User: The site on this target poses a mixed problem: a small greasy patch sits among positively charged side chains, so a binder has to bury oil and answer charge within a few residues of each other. The target is an HPr family phosphocarrier protein from Lachnospiraceae, and the sequence may be only one domain of it. The binder is a 92-residue minibinder.
Target sequence: MKKESIEILAPEGLHARPAGVIVKEAAKFASEIKLAKGAKEVNAKKLISVLSLGAKKGEVVVLTVEGADEDAAFDKIKTLILEAE
Starting binder sequence: SELTVDEFAEIIVDTIYDVAEEYEGDDGDEELDEIVDLIVDDVEDILSPEEERELVAKLRKEAEKVKEEGKTKVVKGLNKVISKIEKRIAKQ

In silico complex, binder last:
């Protein structure tokens, strides 16, 4: 299991475009991938769930990844979150 | 915590607006279709058939409001979501 707090840098937060990119990429991995903000934790493979976090610039999300391909999944999804525009 | 049907509908409408306005021009239709497909997959995985019917009713009301505002691309996106959900319900 890999778990890390990541600050949202995207000016508009995790809105439809970056959320769509994250969700499409997450779906390629067998690992469970979760995003949390505060007490709310969602499946990062579901677009509407990710958008429901309402993650804004400057807020912190927790990325949790667990599975056979967790290292590759964690690295890829973390990169997509940090590089979101 | 689970999303209510109202929250689901609100997020869908906001998402379609964002995509329709951000991707104006030639590339917008392809991006909108990708987002629509992701939305419909979520609906199938998360909502019950009864909740899907309630969602469709709410999205139709929103599409009529948006049509009155002249936001043609947003209406197209909402109608694509509605049509795909209804098609899946009919196969159940």
How does the starting design handle that site?

Expert: With two helices. From helix 1, the binder's F8 and I11 rest on the greasy patch, where I11 meets the target's I48, L51 and S52, T15 meets L51, and E22 forms a salt bridge with R17. From helix 2, I35 and L38 cover the target's L47, while E34, D42 and D45 face its lysines, K24 and K46. Every structure and every binding effect discussed here is calculated, not measured. The starting design is the first baseline, and a change is carried forward only if it is predicted to improve on the baseline of the moment.

User: Start at the charged edge. D45, on helix 2, packs against the target's K46 and forms a salt bridge with it. If the binder carried D45Q, would its binding to the target get stronger?

Expert: No, it is predicted to weaken severely, so D45 stays. Q45 still makes a hydrogen bond to K46, and the binder's I12 picks up contact with I48, but the salt bridge is gone. The likely reason is charge: glutamine is neutral and cannot pair with a lysine as an acid does.

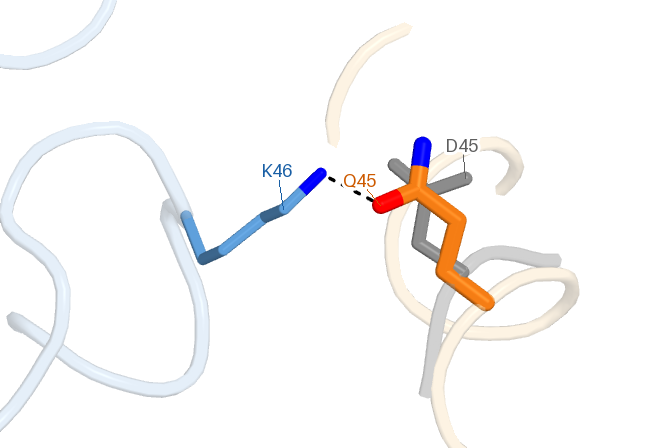
Close-up of D45Q, with the old side chain in gray, the new one in orange and the target's K46 in blue. In every panel, a dashed line is a polar contact in that particular model; the description keeps to bonds found in a majority of the models.

User: One turn earlier on the same helix, D42 lies against the target's K46, L47 and I48, and its side chain hydrogen-bonds to the backbone of L47 and I48. Does D42Y compromise binding relative to the baseline?

Expert: Yes, the prediction is that it compromises binding badly, and D42 is kept. The model gives no reliable placement for the complex with Y42, so no new contacts can be read. A plausible cause is that tyrosine brings a bulky ring and no negative charge to a spot where a small acid was serving both the backbone and the lysine.

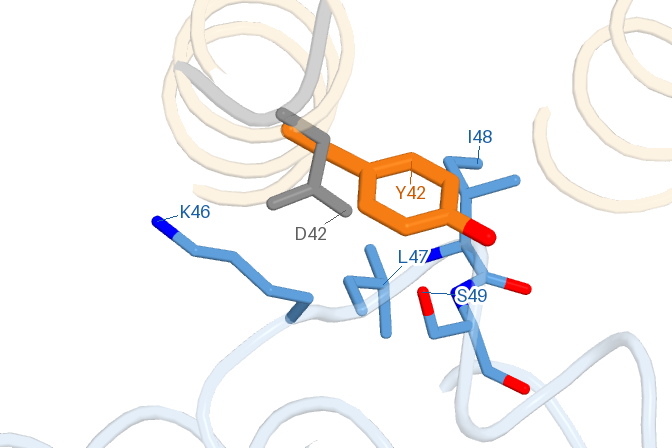
D42Y laid onto the earlier design's pose, with the target's K46, L47, I48 and S49.

User: Now the greasy center. I11, in the middle of helix 1, covers the target's I48, L51 and S52. How does I11S look for binding?

Expert: Poor: the computed binding deteriorates sharply, and I11 remains. The complex can't be modelled with confidence, so what S11 touches is unknown. Serine is small and polar, and probably gives up much of the greasy contact that isoleucine supplied.

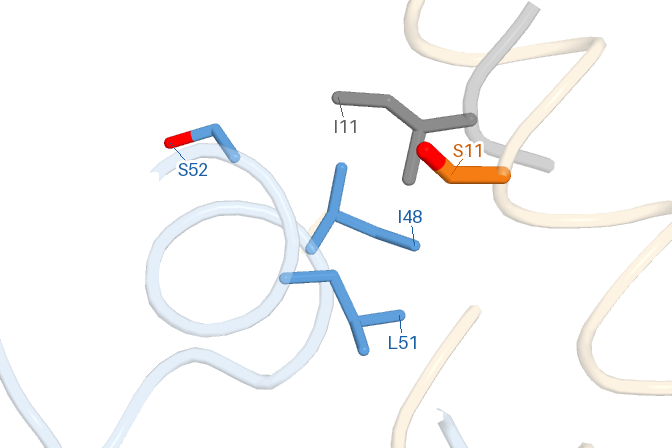
Close-up of I11S beside the target's I48, L51 and S52.

User: L38, on helix 2, bridges two kinds of surface, touching the target's K24 and L47. If the binder carried L38V, would its binding get stronger?

Expert: No, it is expected to become much weaker, and the baseline is unchanged. Again the predicted arrangement is too uncertain to list contacts for V38. Valine is greasy but smaller than leucine, so it may simply not fill the space.

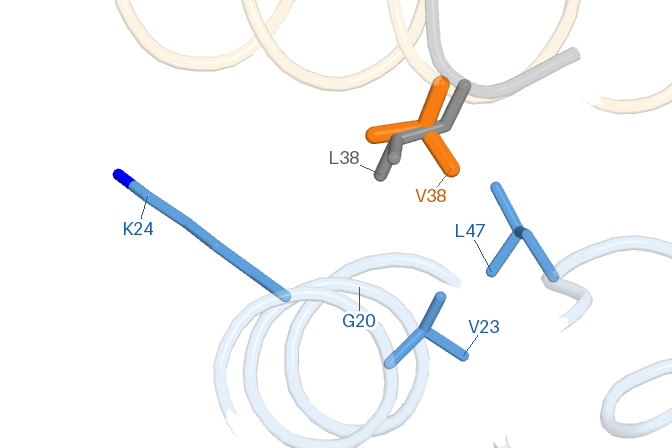
Close-up of L38V, with the target's G20, V23, K24 and L47.

User: Right next to it is I39, which only grazes the target's L47 and I48. Does I39F compromise binding relative to the baseline?

Expert: No, it's a predicted improvement, and a clear one, so F39 is carried forward into the new baseline. F39 now lies firmly against L47 and I48 and also reaches L51. Elsewhere, the binder's L3 gains contact with I48, and I35 with A16. The larger aromatic side chain probably covers more of the greasy patch than isoleucine could.

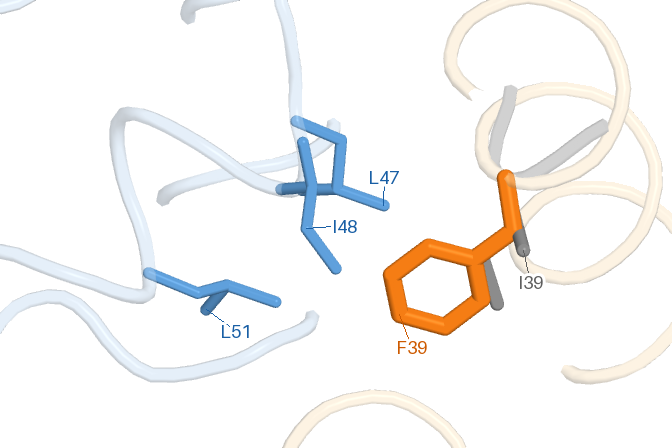
Close-up of I39F, with the target's L47, I48 and L51.

User: With F39 in place, return to L38, still touching K24 and L47. How does L38I look for binding?

Expert: Poor, with a large predicted loss, so L38 stays. No trustworthy contacts emerge for I38. Isoleucine has the same number of carbons as leucine but branches closer to the backbone, which suggests that shape matters here as well as greasiness.

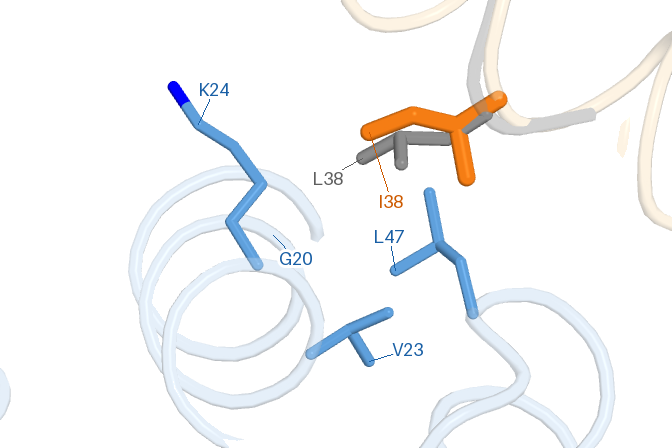
Close-up of L38I, with the target's G20, V23, K24 and L47.

User: What about keeping length but adding polarity at that position? If the binder carried L38Q, would its binding get stronger?

Expert: No, it is predicted to weaken, though less drastically than with valine or isoleucine. L38 is retained. Q38 still packs against L47 but loses K24, and the binder's I35 lets go of A16. A polar amide is likely a poorer partner than leucine for a greasy neighbor such as L47.

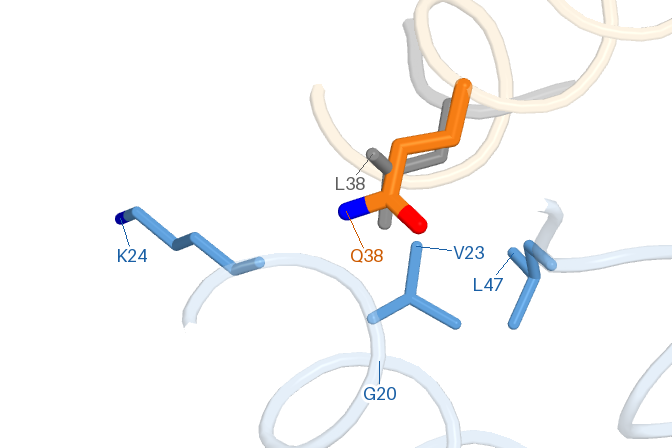
Close-up of L38Q, with the target's G20, V23, K24 and L47.

User: Further along helix 2, I46 sits at the rim, in marginal contact with the target's K46, I48 and S49. Does I46F compromise binding relative to the baseline?

Expert: Yes, it compromises it heavily in the predictions, and I46 stays. F46 does settle against the target's K46, while L3 loses its contact with I48. Those shifts are too small to account for such a large drop, so the cause remains open.

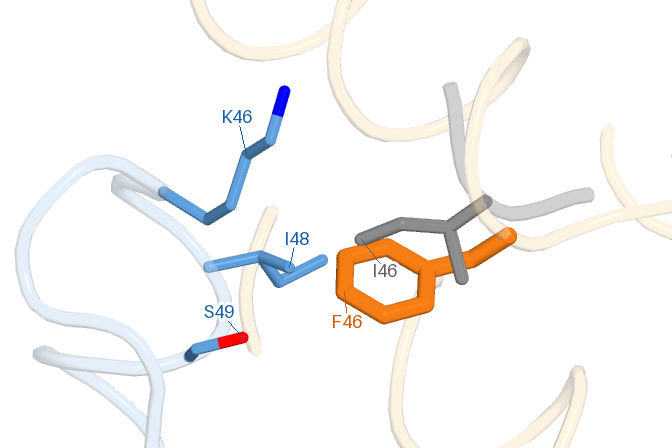
Close-up of I46F, with the target's K46, I48 and S49.

User: Back on helix 1, I11 still covers I48, L51 and S52. Methionine would keep the position greasy. How does I11M look for binding?

Expert: Poor; the modelled binding falls steeply, and I11 is kept. There is no dependable pose from which to describe M11. Since methionine is greasy too, greasiness alone seems insufficient; its longer, more flexible chain may fit less well than compact isoleucine.

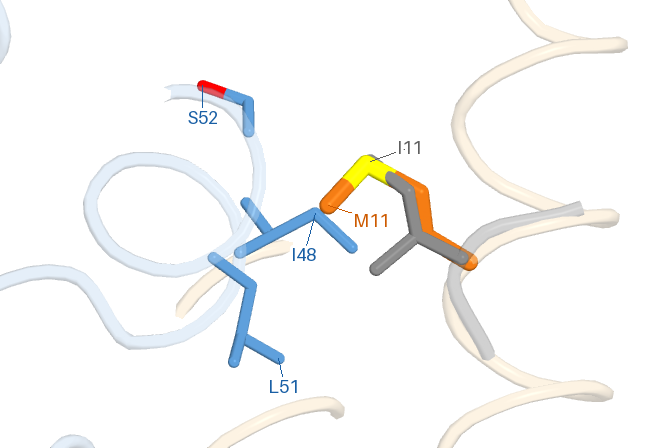
Close-up of I11M, with the target's I48, L51 and S52.

User: D42 contacts K46, L47 and I48 and hydrogen-bonds to the backbone of the last two. Glutamate keeps the charge. If the binder carried D42E, would its binding get stronger?

Expert: No, it would weaken greatly, according to the prediction, so D42 stays. E42 keeps the hydrogen bonds to the backbone of L47 and I48 and adds others to S49, yet it no longer packs on L47. Nearby, F39 loses L51 and I35 loses A16. The extra length of glutamate may disturb the greasy contacts around it.

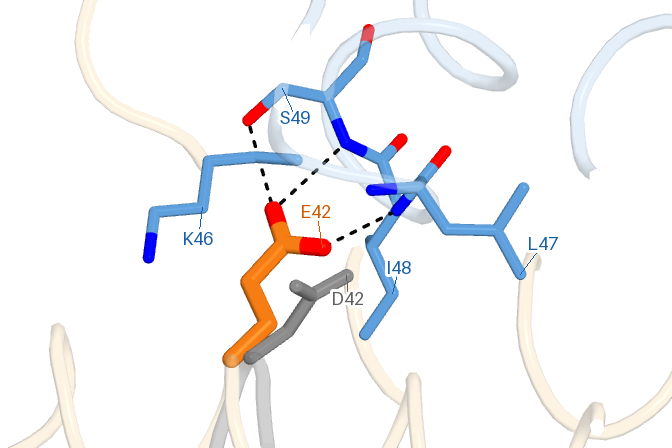
Close-up of D42E, with the target's K46, L47, I48 and S49.

User: T15, on helix 1, packs against the target's L51. Does T15A, which trims that side chain, compromise binding relative to the baseline?

Expert: No, it's an improvement by prediction, again a clear one, and A15 joins F39 in the new baseline. A15 itself hardly meets A16 and L51. The gain in contacts appears at the binder's D18, which now packs on A16 and hydrogen-bonds to H15 and to the backbone of A16. In exchange, L3 loses I48 and I35 loses A16. Perhaps the smaller side chain lets this part of helix 1 sit where D18 can reach.

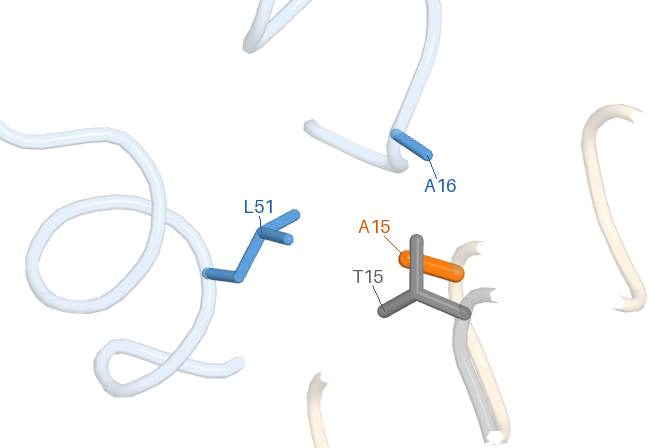
Close-up of T15A, with the target's A16 and L51.

User: In this baseline D42 packs on K46 and I48 and still hydrogen-bonds to the backbone of L47 and I48. How does D42S look for binding?

Expert: Poor: a large loss is predicted, and D42 stays once more. The contacts of S42 can't be assigned with any confidence. Serine is small and can hydrogen-bond, but it has no charge to offer K46, which may be what is missed.

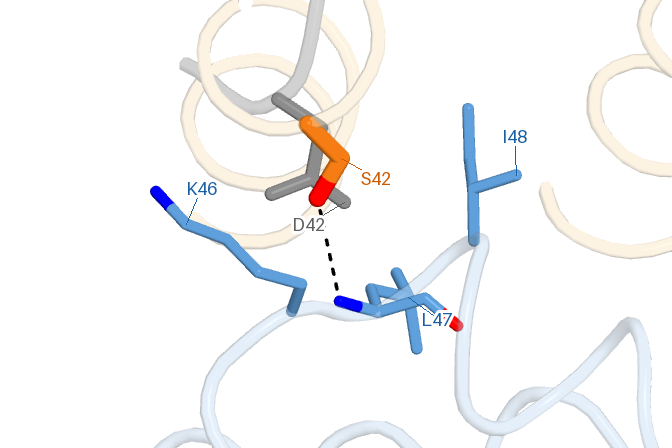
Close-up of D42S, with the target's K46, L47 and I48.

User: I46 now makes only slight contact with the target's I48, and K46 is nearby. If the binder carried I46D, would its binding get stronger?

Expert: No, binding is predicted to stay about the same, so the change is not carried forward. D46 does form a salt bridge with K46, and I12 gains I48. Meanwhile L38 trades its contact with K24 for one with V23. The new charge pairing may be offset by what shifts around it.

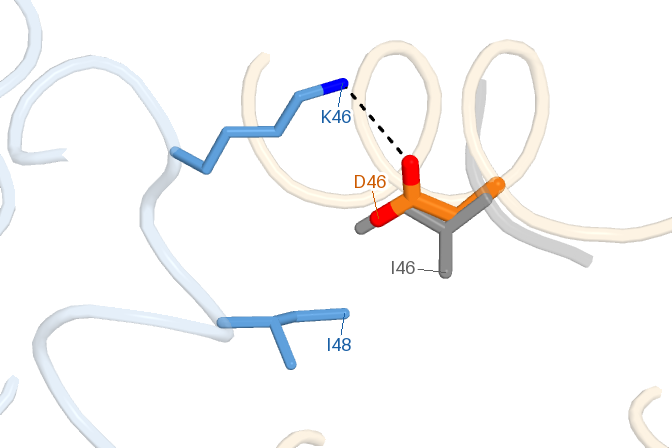
Close-up of I46D, with the target's K46 and I48.

User: A15 lies close to the target's A16 and L51 with little contact to either. Does A15V, which puts some bulk back, compromise binding relative to the baseline?

Expert: Yes, it compromises it strongly in the model, and A15 stays. V15 packs on A16, I12 gains I48, and the binder's E31 forms a salt bridge with R17. But all of D18's contacts with H15 and A16 disappear. As with threonine, a larger side chain here goes with the absence of D18's contacts, so bulk is the likely problem.

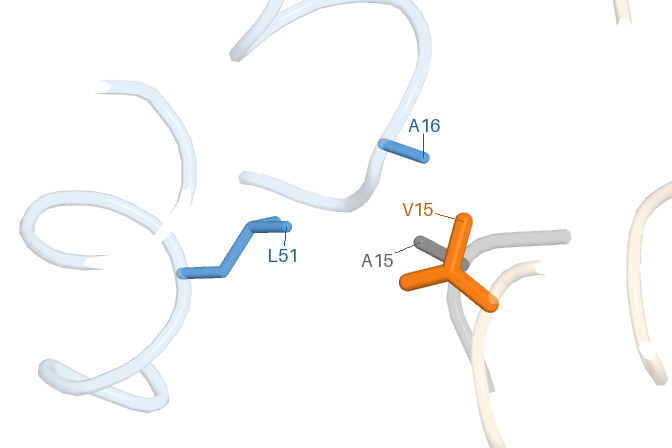
Close-up of A15V, with the target's A16 and L51.

User: F39 covers L47, I48 and L51. How does F39N look for binding?

Expert: Poor; predicted binding drops a long way, and F39 is kept. N39 holds on to I48 alone. I12 gains I48, while L38 loses K24. Asparagine is smaller and polar, so it probably covers the greasy patch badly.

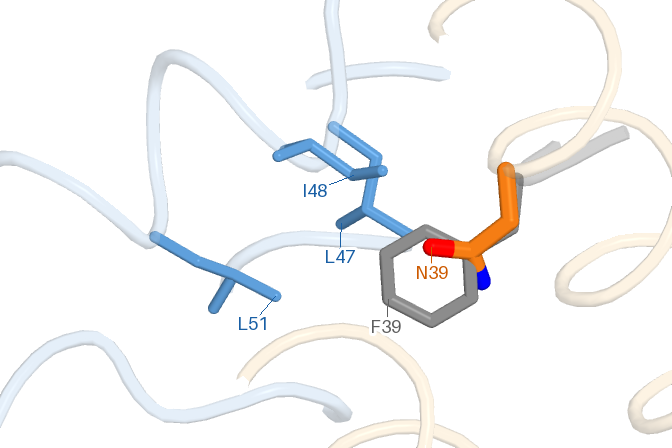
Close-up of F39N, with the target's L47, I48 and L51.

User: L38 touches K24 and L47 as before, but A15 has since entered the baseline. If the binder carried L38I now, would its binding get stronger?

Expert: No, it is again expected to weaken markedly, and L38 stays. This time contacts are visible: I38 keeps L47 and loses K24, while I12 gains I48. The different branching of isoleucine probably costs it the reach toward K24.

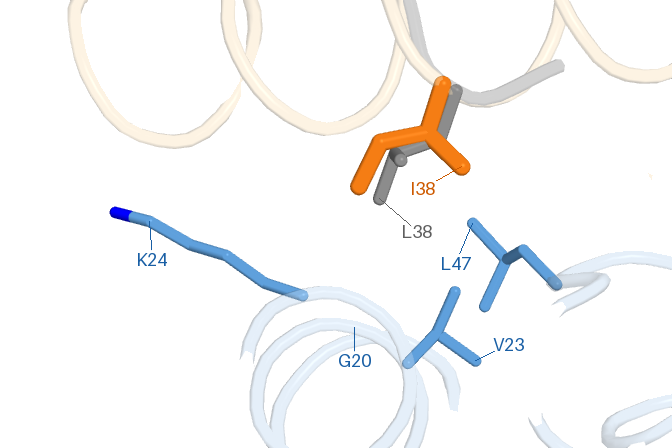
Close-up of L38I in the baseline carrying F39 and A15, with the target's G20, V23, K24 and L47.

User: Tyrosine would preserve the ring that F39 lays over L47, I48 and L51. Does F39Y compromise binding relative to the baseline?

Expert: Yes, severely, by prediction, and F39 remains. The modelled complex is too unsure to show where Y39 goes. The one difference is a hydroxyl group, so its polarity is the natural suspect next to so greasy a surface.

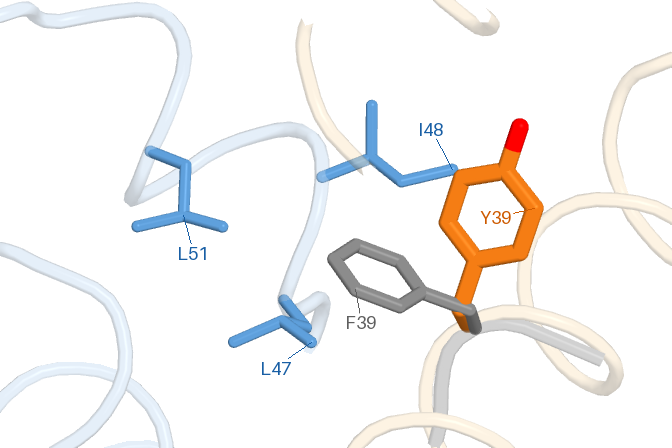
Close-up of F39Y, with the target's L47, I48 and L51.

User: And a greasy side chain without a ring, against the same three residues? How does F39M look for binding?

Expert: Unremarkable, with predicted binding essentially unchanged, so F39 is kept. M39 still packs on L47 and I48 but not L51. I12 gains I48, and L38 loses K24. Methionine is large and greasy as well, which may be why it holds its own.

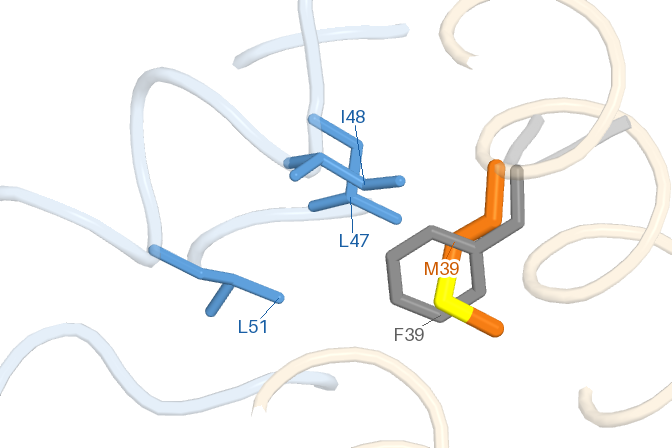
Close-up of F39M, with the target's L47, I48 and L51.

User: Which design stands at the end?

Expert: The baseline carrying I39F/T15A, which is predicted to bind far better than the starting design.
Final binder sequence: SELTVDEFAEIIVDAIYDVAEEYEGDDGDEELDEIVDLFVDDVEDILSPEEERELVAKLRKEAEKVKEEGKTKVVKGLNKVISKIEKRIAKQ

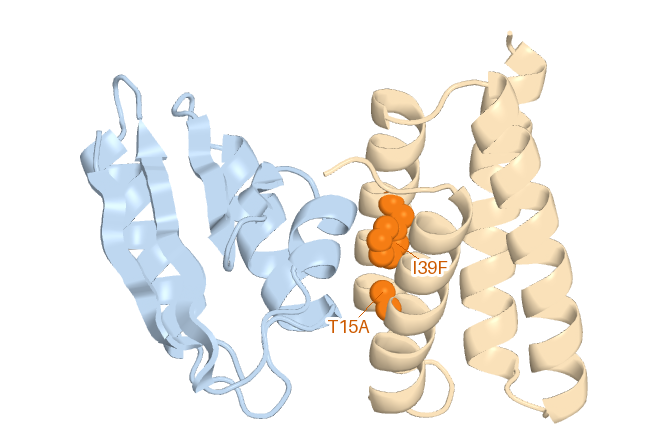
The whole final complex, with the target in pale blue, the binder in pale orange, and the side chains that differ from the start, A15 and F39, as orange spheres.

User: So what does this target want from a binder?

Expert: The predictions favor a greasy core with acids placed precisely around it. Over the target's L47, I48 and L51, position 39 favors a large, wholly greasy side chain: phenylalanine beats isoleucine, methionine matches it, and asparagine and tyrosine fail. Position 11 favors isoleucine over both serine and methionine, and position 38 favors leucine over valine, isoleucine and glutamine, so there the shape of the side chain seems to count too.

Facing K46 and the backbone of L47 and I48, position 42 favors aspartate specifically; tyrosine, serine and even glutamate lose heavily. Position 45 favors an acid over glutamine, the only alternative tried. An extra acid at position 46 pairs with K46 without a predicted gain, and phenylalanine there is harmful for reasons the contacts don't reveal.

Position 15 favors alanine over threonine and valine, apparently because little bulk there goes along with D18 reaching H15 and A16. F8, E22, E34 and I35 also contribute contacts, but no change tests them, so their importance is only inferred. What to avoid is polarity over the greasy patch, bulk at position 15, and any swap for D42 or D45 that assumes a similar side chain will do the same job.